# Side-chain preferences of a nanobody against a four-helix bundle

The site on the PA2169 family four-helix-bundle protein from a Bacteroidota bacterium posed a mixed chemical problem: a binder had to cover exposed tryptophan, valine and methionine side chains while accommodating polar and charged neighbours. All structures and binding effects described here were computed, not measured.

Target sequence: MKNKEVISDVNHLLEVCNERIKGYQNAAKNVKDVELKSVFEKYAQQTKKFEEELLPFSDYSSAEEAGTRVIGDTWRVWMDMKAALTDGSRDSMVNACISGEKNAISNYEDTLEDDLPSDLRSILERQLSEIKSAYNHIKTFES

Starting nanobody: DVQLVESGGGLVQPGGSLRLSCAASESLSRFFLMAWYRQGPGEQRELVAVITIDGDAAYADSVKGRFTISRDNAKNMVYLLMSNLRPEDTAVYYCNRAEAEPWGQGTQVTVSS

The predicted pose of the binder on its target:
């Protein structure tokens, strides 16, 4: 059986991944810039792969974890407000994604401070590196 | 569960100002986004303003330029400074972290013409 503390950490990161997916999908839906739509969809898909890698370490069996997320919609609310106010403007959506990526990075870094199985730690370090690369890529669109 | 307590509402004349406060029972530095909502008589609760942990804010069109959201993470406080108030701003105002249960009791703002 998996360690309860490790399961709790992974469950939290799965919630972070779900927020990142919804955030990028929302941003892609609302932005008019075709290049940015493609970039945002790329990172939504990247995050779906992260979820697939983490699920074996969790106790989420599939679709029922939504009711346990207290903070899981914060990217969505931020993206919805920015989109509504700016009609999906390029600069506003880029800025919103930058803020969301800082949140994701912080959560991965906090989790990596814990004692983790070596295979899980390797997965999280790679995912964090990829998120940091995505963050840097998104920043190149900042005005 | 985080407890959120709204205060600072009251009766004010059109054109007046109020500053709403929201006290959190836990450190706000844990919460990426804080928001103010309002619910008028017979209406659905609507999002008014949001602010990120970094201080980036966004506003509904109906209040833009008149309302200012701010947060003091060290004091665990979120504020809504309301200026140039109009009768249509009359509502119960709630603070929250992205529509999470439970909601606080809210604070009543009444703008009397």
């Amino acid at each position: 059986m998996k360690n309860k503390e490790v399961i709790s950490d992974v469950n939290h990161l799965l919630e972070v991944c779900n927020e990142r997916i919804k955030g990028y999908q929302n941003a892609a839906k609302n932005v008019k810039d075709v290049e940015l739509k493609s970039v945002f969809e790329k990172y939504a898909q990247q995050t779906k792969k992260f979820e697939e890698e983490l699920l074996p370490f969790s106790d989420y069996s599939s679709a029922e974890e939504a009711g346990t997320r207290v903070i899981g919609d914060t990217w969505r609310v931020w993206m919805d407000m920015k989109a509504a106010l700016t009609d999906g403007s390029r600069d506003s959506m880029v800025n919103a994604c930058i803020s969301g990526e800082k949140n994701a990075i912080s959560n991965y870094e906090d989790t990596l401070e814990d004692d983790l199985p070596s295979d899980l730690r390797s997965i999280l370090e790679r995912q964090l590196s990829e998120i940091k690369s995505a963050y840097n890529h998104i920043k190149t669109f900042e005005s | 569960d985080v407890q959120l307590v709204e205060s600072g509402g009251g009766l004010v004349q059109p054109g007046g100002s109020l500053r709403l406060s929201c006290a959190a029972s836990e450190s706000l530095s844990r919460f990426f986004l804080m928001a103010w909502y309002r619910q008028g008589p017979g209406e659905q609760r609507e999002l008014v303003a949001v602010i990120t942990i970094d201080g980036d804010a966004a506003y509904a069109d109906s209040v833009k330029g008149r309302f200012t959201i701010s947060r003091d993470n060290a004091k665990n406080m979120v504020y809504l400074l309301m200026s140039n108030l109009r009768p249509e701003d009359t509502a119960v105002y709630y603070c929250n972290r992205a529509e999470a249960e439970p909601w606080g009791q809210g604070t009543q703002v009444t703008v009397s013409s």

Numbering ran sequentially along each chain, without an antibody scheme. All substitutions were in the binder, and each design was compared with the current lead, initially the starting nanobody.

## Design 1

Isoleucine stood in place of both Leu33 and Thr52, in the binding loops CDR1 and CDR2 respectively. Both had touched target Trp78, and Leu33 also target Thr74 and Val77. Carrying these substitutions, the binder formed a weaker predicted interaction than the current lead. No reliable pose emerged, but altered side-chain shapes may have disturbed packing around the tryptophan.

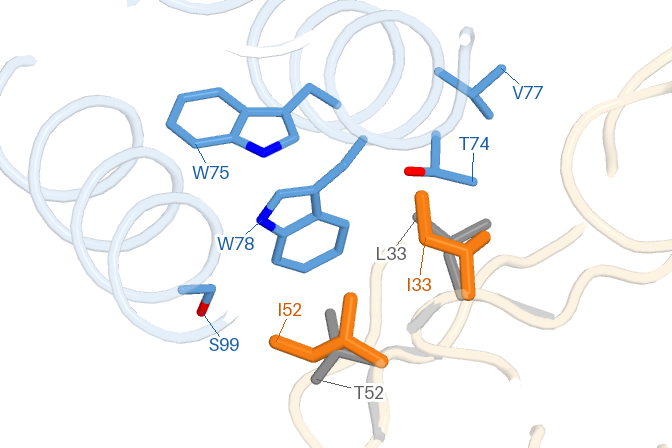
Isoleucines (orange) in place of Leu33 and Thr52 (gray), overlaid on the lead's pose near target Val77 and Trp78 (blue). Dashes in these pictures mark polar contacts in a single prediction; a bond that most other predictions lack is treated as absent in the text.

## Design 2

Tyrosine took the place of Phe32 (CDR1), which had contacted target Trp78, Ser99 and Asn103, and methionine that of Val50 (CDR2), which had met target Trp78 and Met81. Predicted affinity went sharply down. The new contacts were uncertain; either enlargement could have crowded the interface.

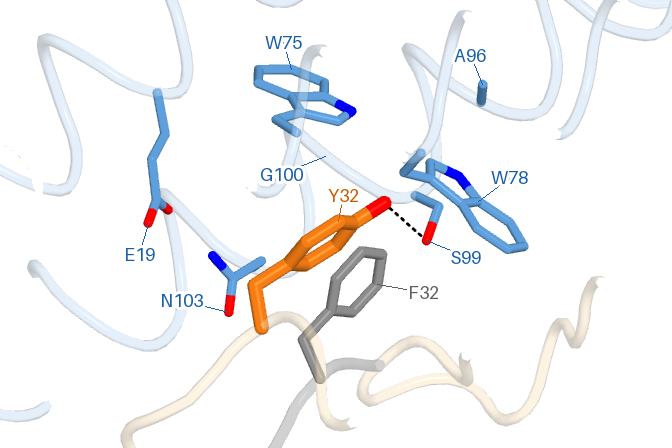
Tyrosine in place of Phe32, with target Trp75, Trp78 and Asn103.

## Design 3

This design had tryptophan in place of Phe32, beside target Trp78, and alanine in place of Tyr59 (CDR2), which had grazed target Met81 and Leu85. The variant lost predicted affinity. It could not be placed reliably, though the larger ring may have fitted poorly.

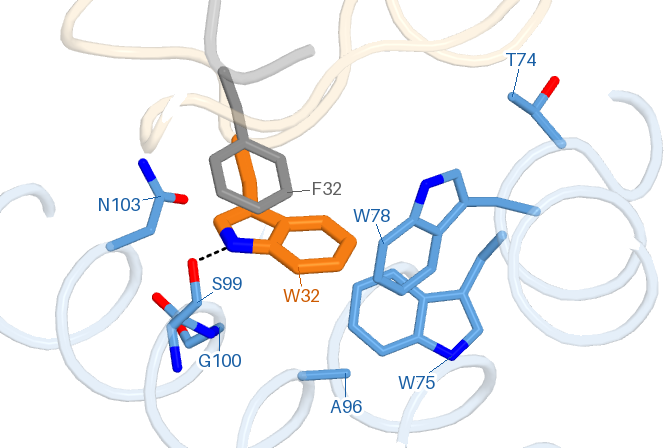
Tryptophan in place of Phe32, with target Trp75, Trp78 and Ser99.

## Design 4

Leucine in place of Phe32 and glutamate in place of Thr52 altered two contacts with target Trp78. Considered together, they greatly worsened modelled binding. The geometry was unresolved, but losing an aromatic ring or burying a charge could have been costly.

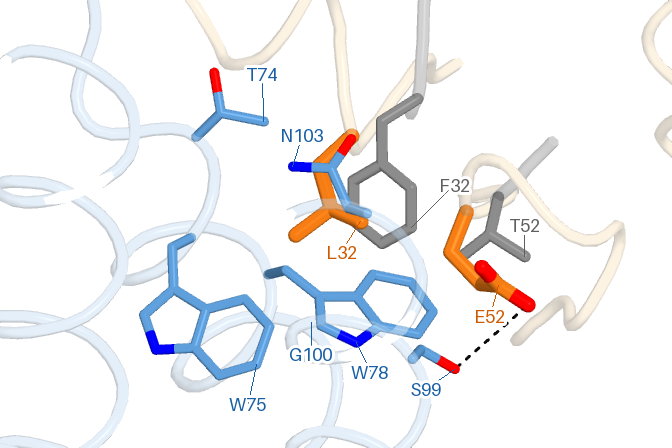
Leucine in place of Phe32 and glutamate in place of Thr52, around target Trp78.

## Design 5

Isoleucine in place of Thr52 accompanied arginine in place of Asp56, both CDR2 positions having rested against target Trp78. The pair underperformed the current lead in predicted binding. No dependable structure resulted; the lost hydroxyl and reversed charge were both plausible causes.

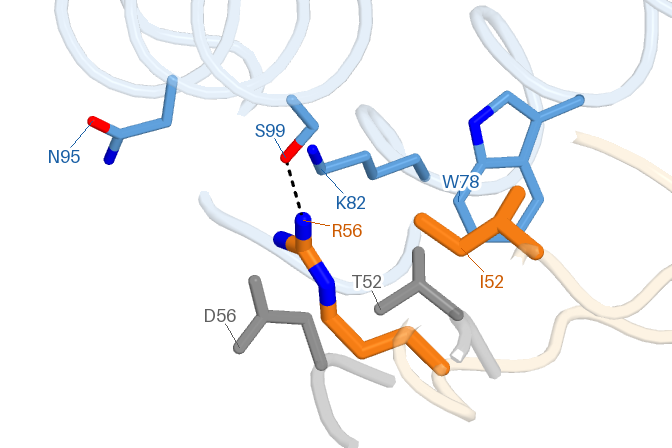
Arginine in place of Asp56 and isoleucine in place of Thr52, with target Trp78 and Lys82.

## Design 6

Tryptophan in place of Phe32, against target Trp78, came with phenylalanine in place of Arg97 (CDR3), which had brushed target Ile71. The outcome was a predicted loss of binding. Contacts could not be assigned, leaving added bulk and lost charge as possible explanations.

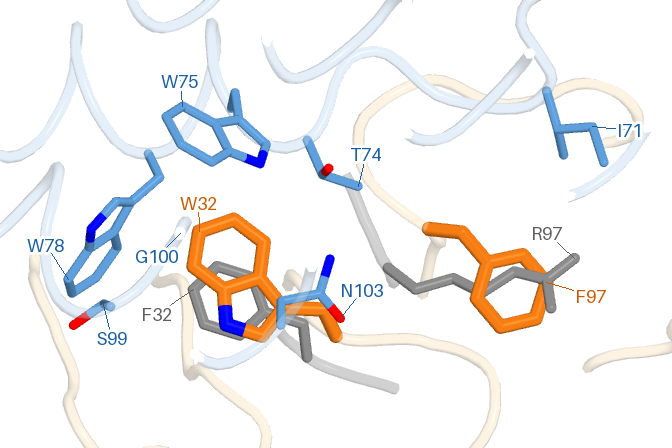
Tryptophan in place of Phe32 and phenylalanine in place of Arg97, with target Ile71 and Trp78.

## Design 7

Isoleucine stood in place of Phe31 (CDR1), which had lacked a stable contact, and of Thr52, beside target Trp78. With both, the modelled interaction was weaker than the current lead's, and the pose was uncertain. Every design with Ile52 had lost ground, suggesting a preference for the smaller, polar threonine, although none isolated it.

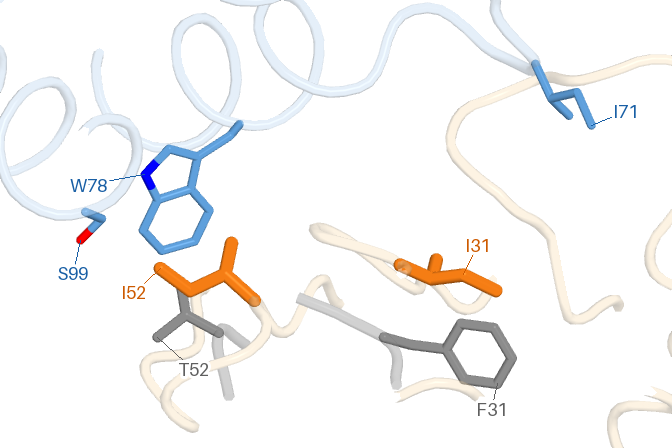
Isoleucines in place of Thr52 and Phe31, with target Ile71, Trp78 and Ser99.

## Design 8

Leucine took the place of Phe31, which had no regular target partner, and glycine that of Asp54 (CDR2), which had formed a salt bridge with target Lys102. Computed affinity fell. No trustworthy pose was found, but glycine could not retain that charge pair and may have loosened the loop.

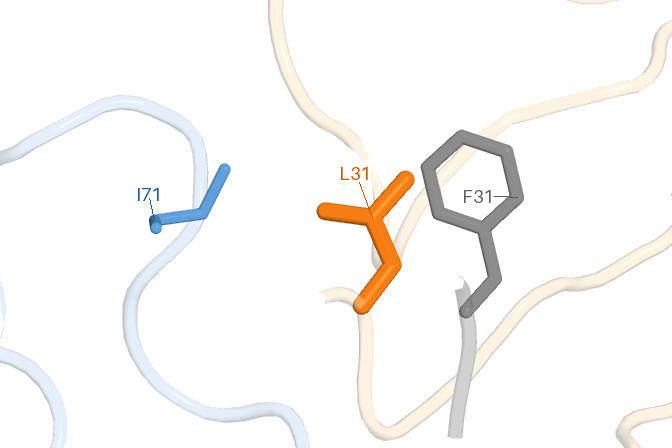
Leucine in place of Phe31, with target Ile71.

## Design 9

Leucine in place of Phe32, a neighbour of target Trp78, was paired with valine in place of Ala100 (CDR3), which had made no lasting contact. This variant lost considerable predicted affinity. Its placement was unclear, but the missing ring seemed the likelier cause.

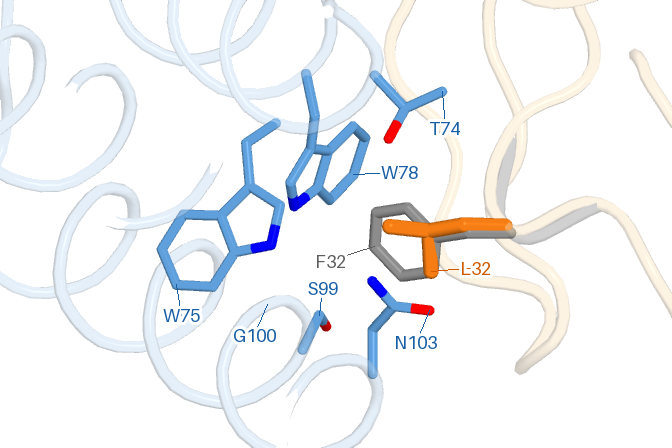
Leucine in place of Phe32, overlaid on the lead's pose near target Trp78 and Asn103.

## Design 10

This design had isoleucine in place of Phe31, previously unengaged, and histidine in place of Phe32, previously against target Trp78. Taken together, they made expected binding much worse. No clear pose emerged; histidine's smaller, more polar ring may have been a poor stand-in for phenyl.

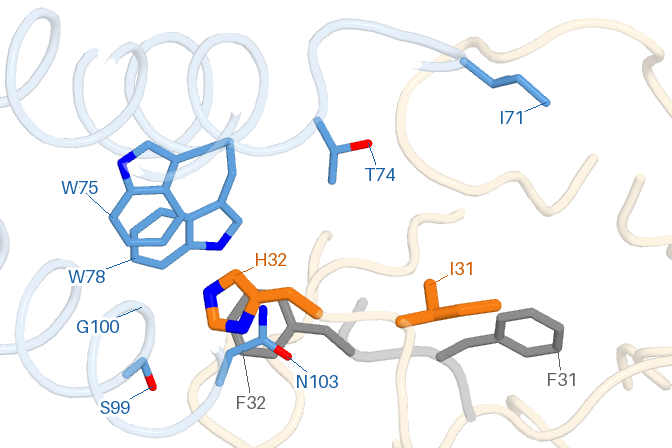
Histidine in place of Phe32 and isoleucine in place of Phe31, with target Ile71 and Trp78.

## Design 11

Tyrosine stood in place of Leu33, which had covered target Thr74, Val77 and Trp78, and phenylalanine in place of Tyr59, at the edge of target Met81. The set ranked far below the current lead in predicted binding. Its contacts were undetermined, but a rigid ring may have overfilled leucine's space.

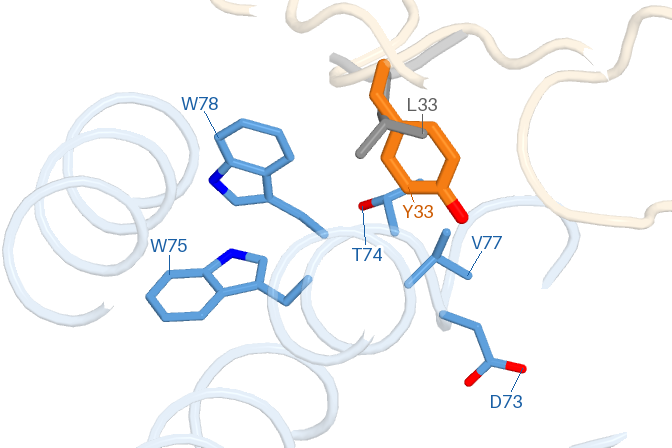
Tyrosine in place of Leu33, overlaid on the lead's pose near target Thr74, Val77 and Trp78.

## Design 12

Tyrosine in place of Phe32, next to target Trp78, came with lysine in place of Tyr59, which had skimmed target Met81 and Leu85. The result was a large predicted loss, without a settled pose. Its resemblance to design 2 cast suspicion on the hydroxyl added at position 32.

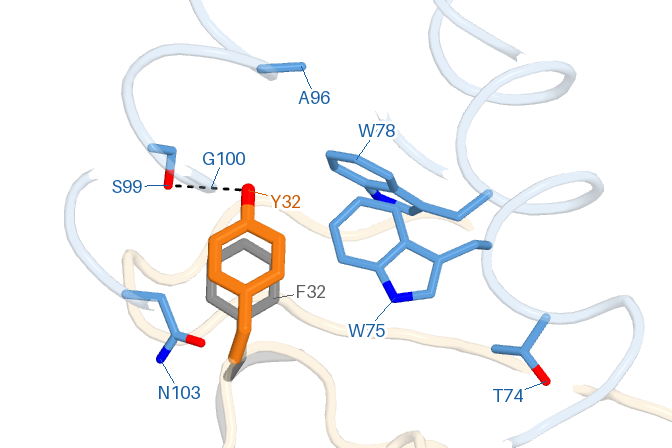
Tyrosine in place of Phe32, with target Trp78, Ser99 and Gly100.

## Design 13

Asparagine took the place of Ile53 (CDR2), which had no consistent contact, and valine that of Ala98 (CDR3), which had touched target Asp73, Thr74 and Val77. Carrying both, the binder formed a stronger predicted interaction and became the current lead.

Asn53 lay against target Asn103 and hydrogen-bonded to it, while Val98 retained target Thr74 and Val77. Binder Arg30 gained packing against target His12 and a backbone hydrogen bond to target Asn107, and binder Asp56 a salt bridge with target Lys82. Amide pairing, fuller nonpolar packing or both may have helped.

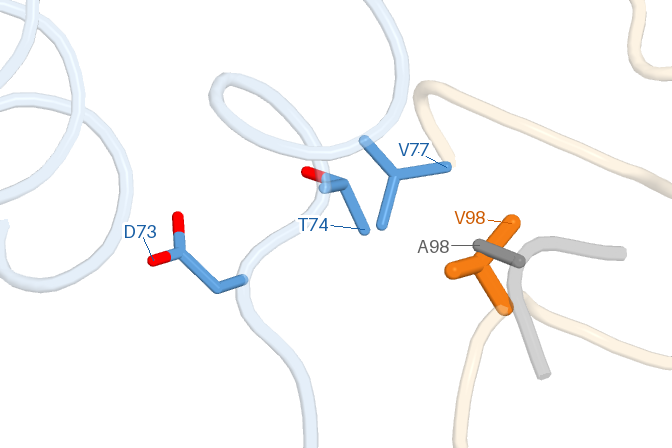
Valine in place of Ala98, with target Asp73, Thr74 and Val77.

## Design 14

Glutamate stood in place of Asp56, which had engaged target Trp78 and Lys82, and asparagine in place of Tyr59, which had lightly touched target Met81. Predicted affinity went sharply up, and both substitutions joined the current lead.

Glu56 stayed against target Trp78 without the salt bridge, and Asn59 remained peripheral. Binder Phe31 reached target His12, and binder Val98 formed a hydrogen bond between its backbone and that of target Gly72, while binder Glu99 lost its salt bridge with target Arg76. Local contacts did not explain the gain, which may have reflected a resettling of the loops.

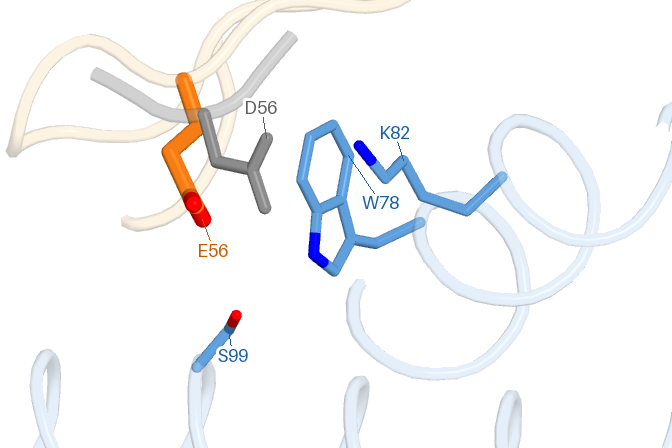
Glutamate in place of Asp56, with target Trp78, Lys82 and Ser99.

## Design 15

Serine took the place of Arg30 (CDR1), which had engaged target His12 and Asn107, and isoleucine that of Leu33, over target Thr74, Val77 and Trp78. The variant lost much predicted affinity and lacked a reliable pose. Serine may have been too short to pack, or isoleucine's branching unsuitable, as suspected in design 1.

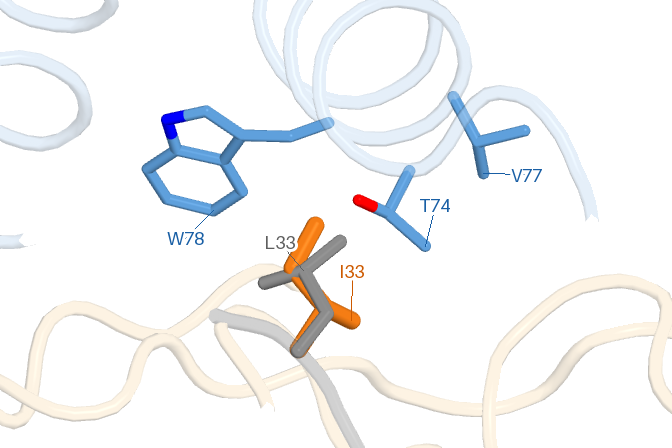
Isoleucine in place of Leu33, with target Thr74, Val77 and Trp78.

## Design 16

Tyrosine stood in place of Phe32, by now surrounded by target Thr74, Trp75, Trp78, Ser99, Gly100 and Asn103, and isoleucine in place of Val50, against target Trp78 and Met81. Considered jointly, they greatly worsened computed binding. The arrangement was uncertain, but either site may have lacked room for extra atoms.

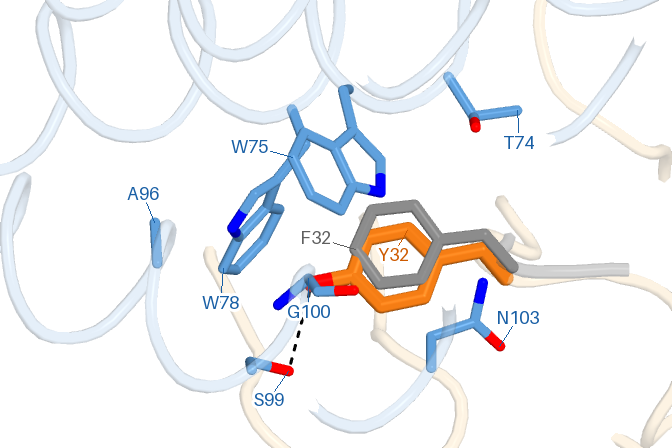
Tyrosine in place of Phe32, with target Trp75, Trp78 and Gly100.

## Design 17

Isoleucine in place of Phe32 accompanied aspartate in place of Glu56, a reversion; both positions had touched target Trp78. The pair fell far short of the current lead in predicted binding. New contacts were unresolved, and either the lost ring or the shorter acid could have contributed.

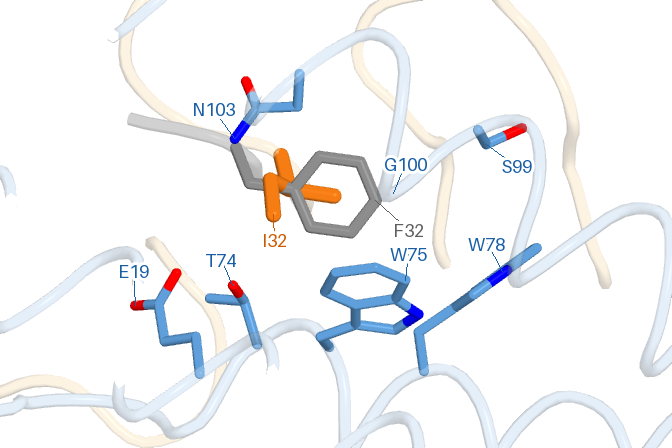
Isoleucine in place of Phe32, with target Trp75, Trp78 and Asn103.

## What the predictions favored

Design 14 was best overall, with a confidently modelled interface and far better predicted binding than the start. It carried asparagine in place of Ile53 and Tyr59, glutamate in place of Asp56, and valine in place of Ala98.

Final sequence: DVQLVESGGGLVQPGGSLRLSCAASESLSRFFLMAWYRQGPGEQRELVAVITNDGEAANADSVKGRFTISRDNAKNMVYLLMSNLRPEDTAVYYCNRVEAEPWGQGTQVTVSS

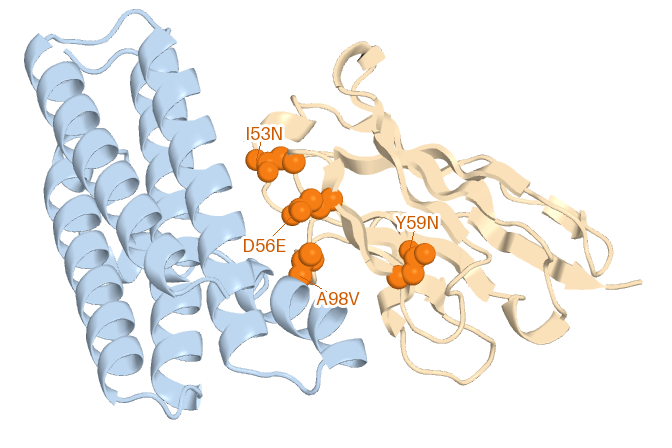
The final complex, with the target pale blue, the binder pale orange and substituted side chains as orange spheres.

The predictions favored a closely fitted, largely nonpolar cover over target Val77, Trp78 and Met81. The binder supplied a plain phenyl ring at 32, leucine at 33 and 47, and compact side chains at Val50, Thr52, Ala58 and Val98, with Glu56 also against target Trp78.

Around this core, they favored complementary polar groups: an amide at binder 53 for target Asn103 and an acid at 54 for target Lys102. Binder Arg30 and Phe31 covered target His12. Binder Asp1 paired with target Arg69, and binder Arg97 with target Glu15, although it also lay near the like charge of that target arginine.

Because substitutions always came in pairs, individual preferences remained inferences. Within that limit, the predictions argued against replacing binder Phe32, reshaping Leu33, enlarging Val50 or Thr52, and removing the charge of Asp54.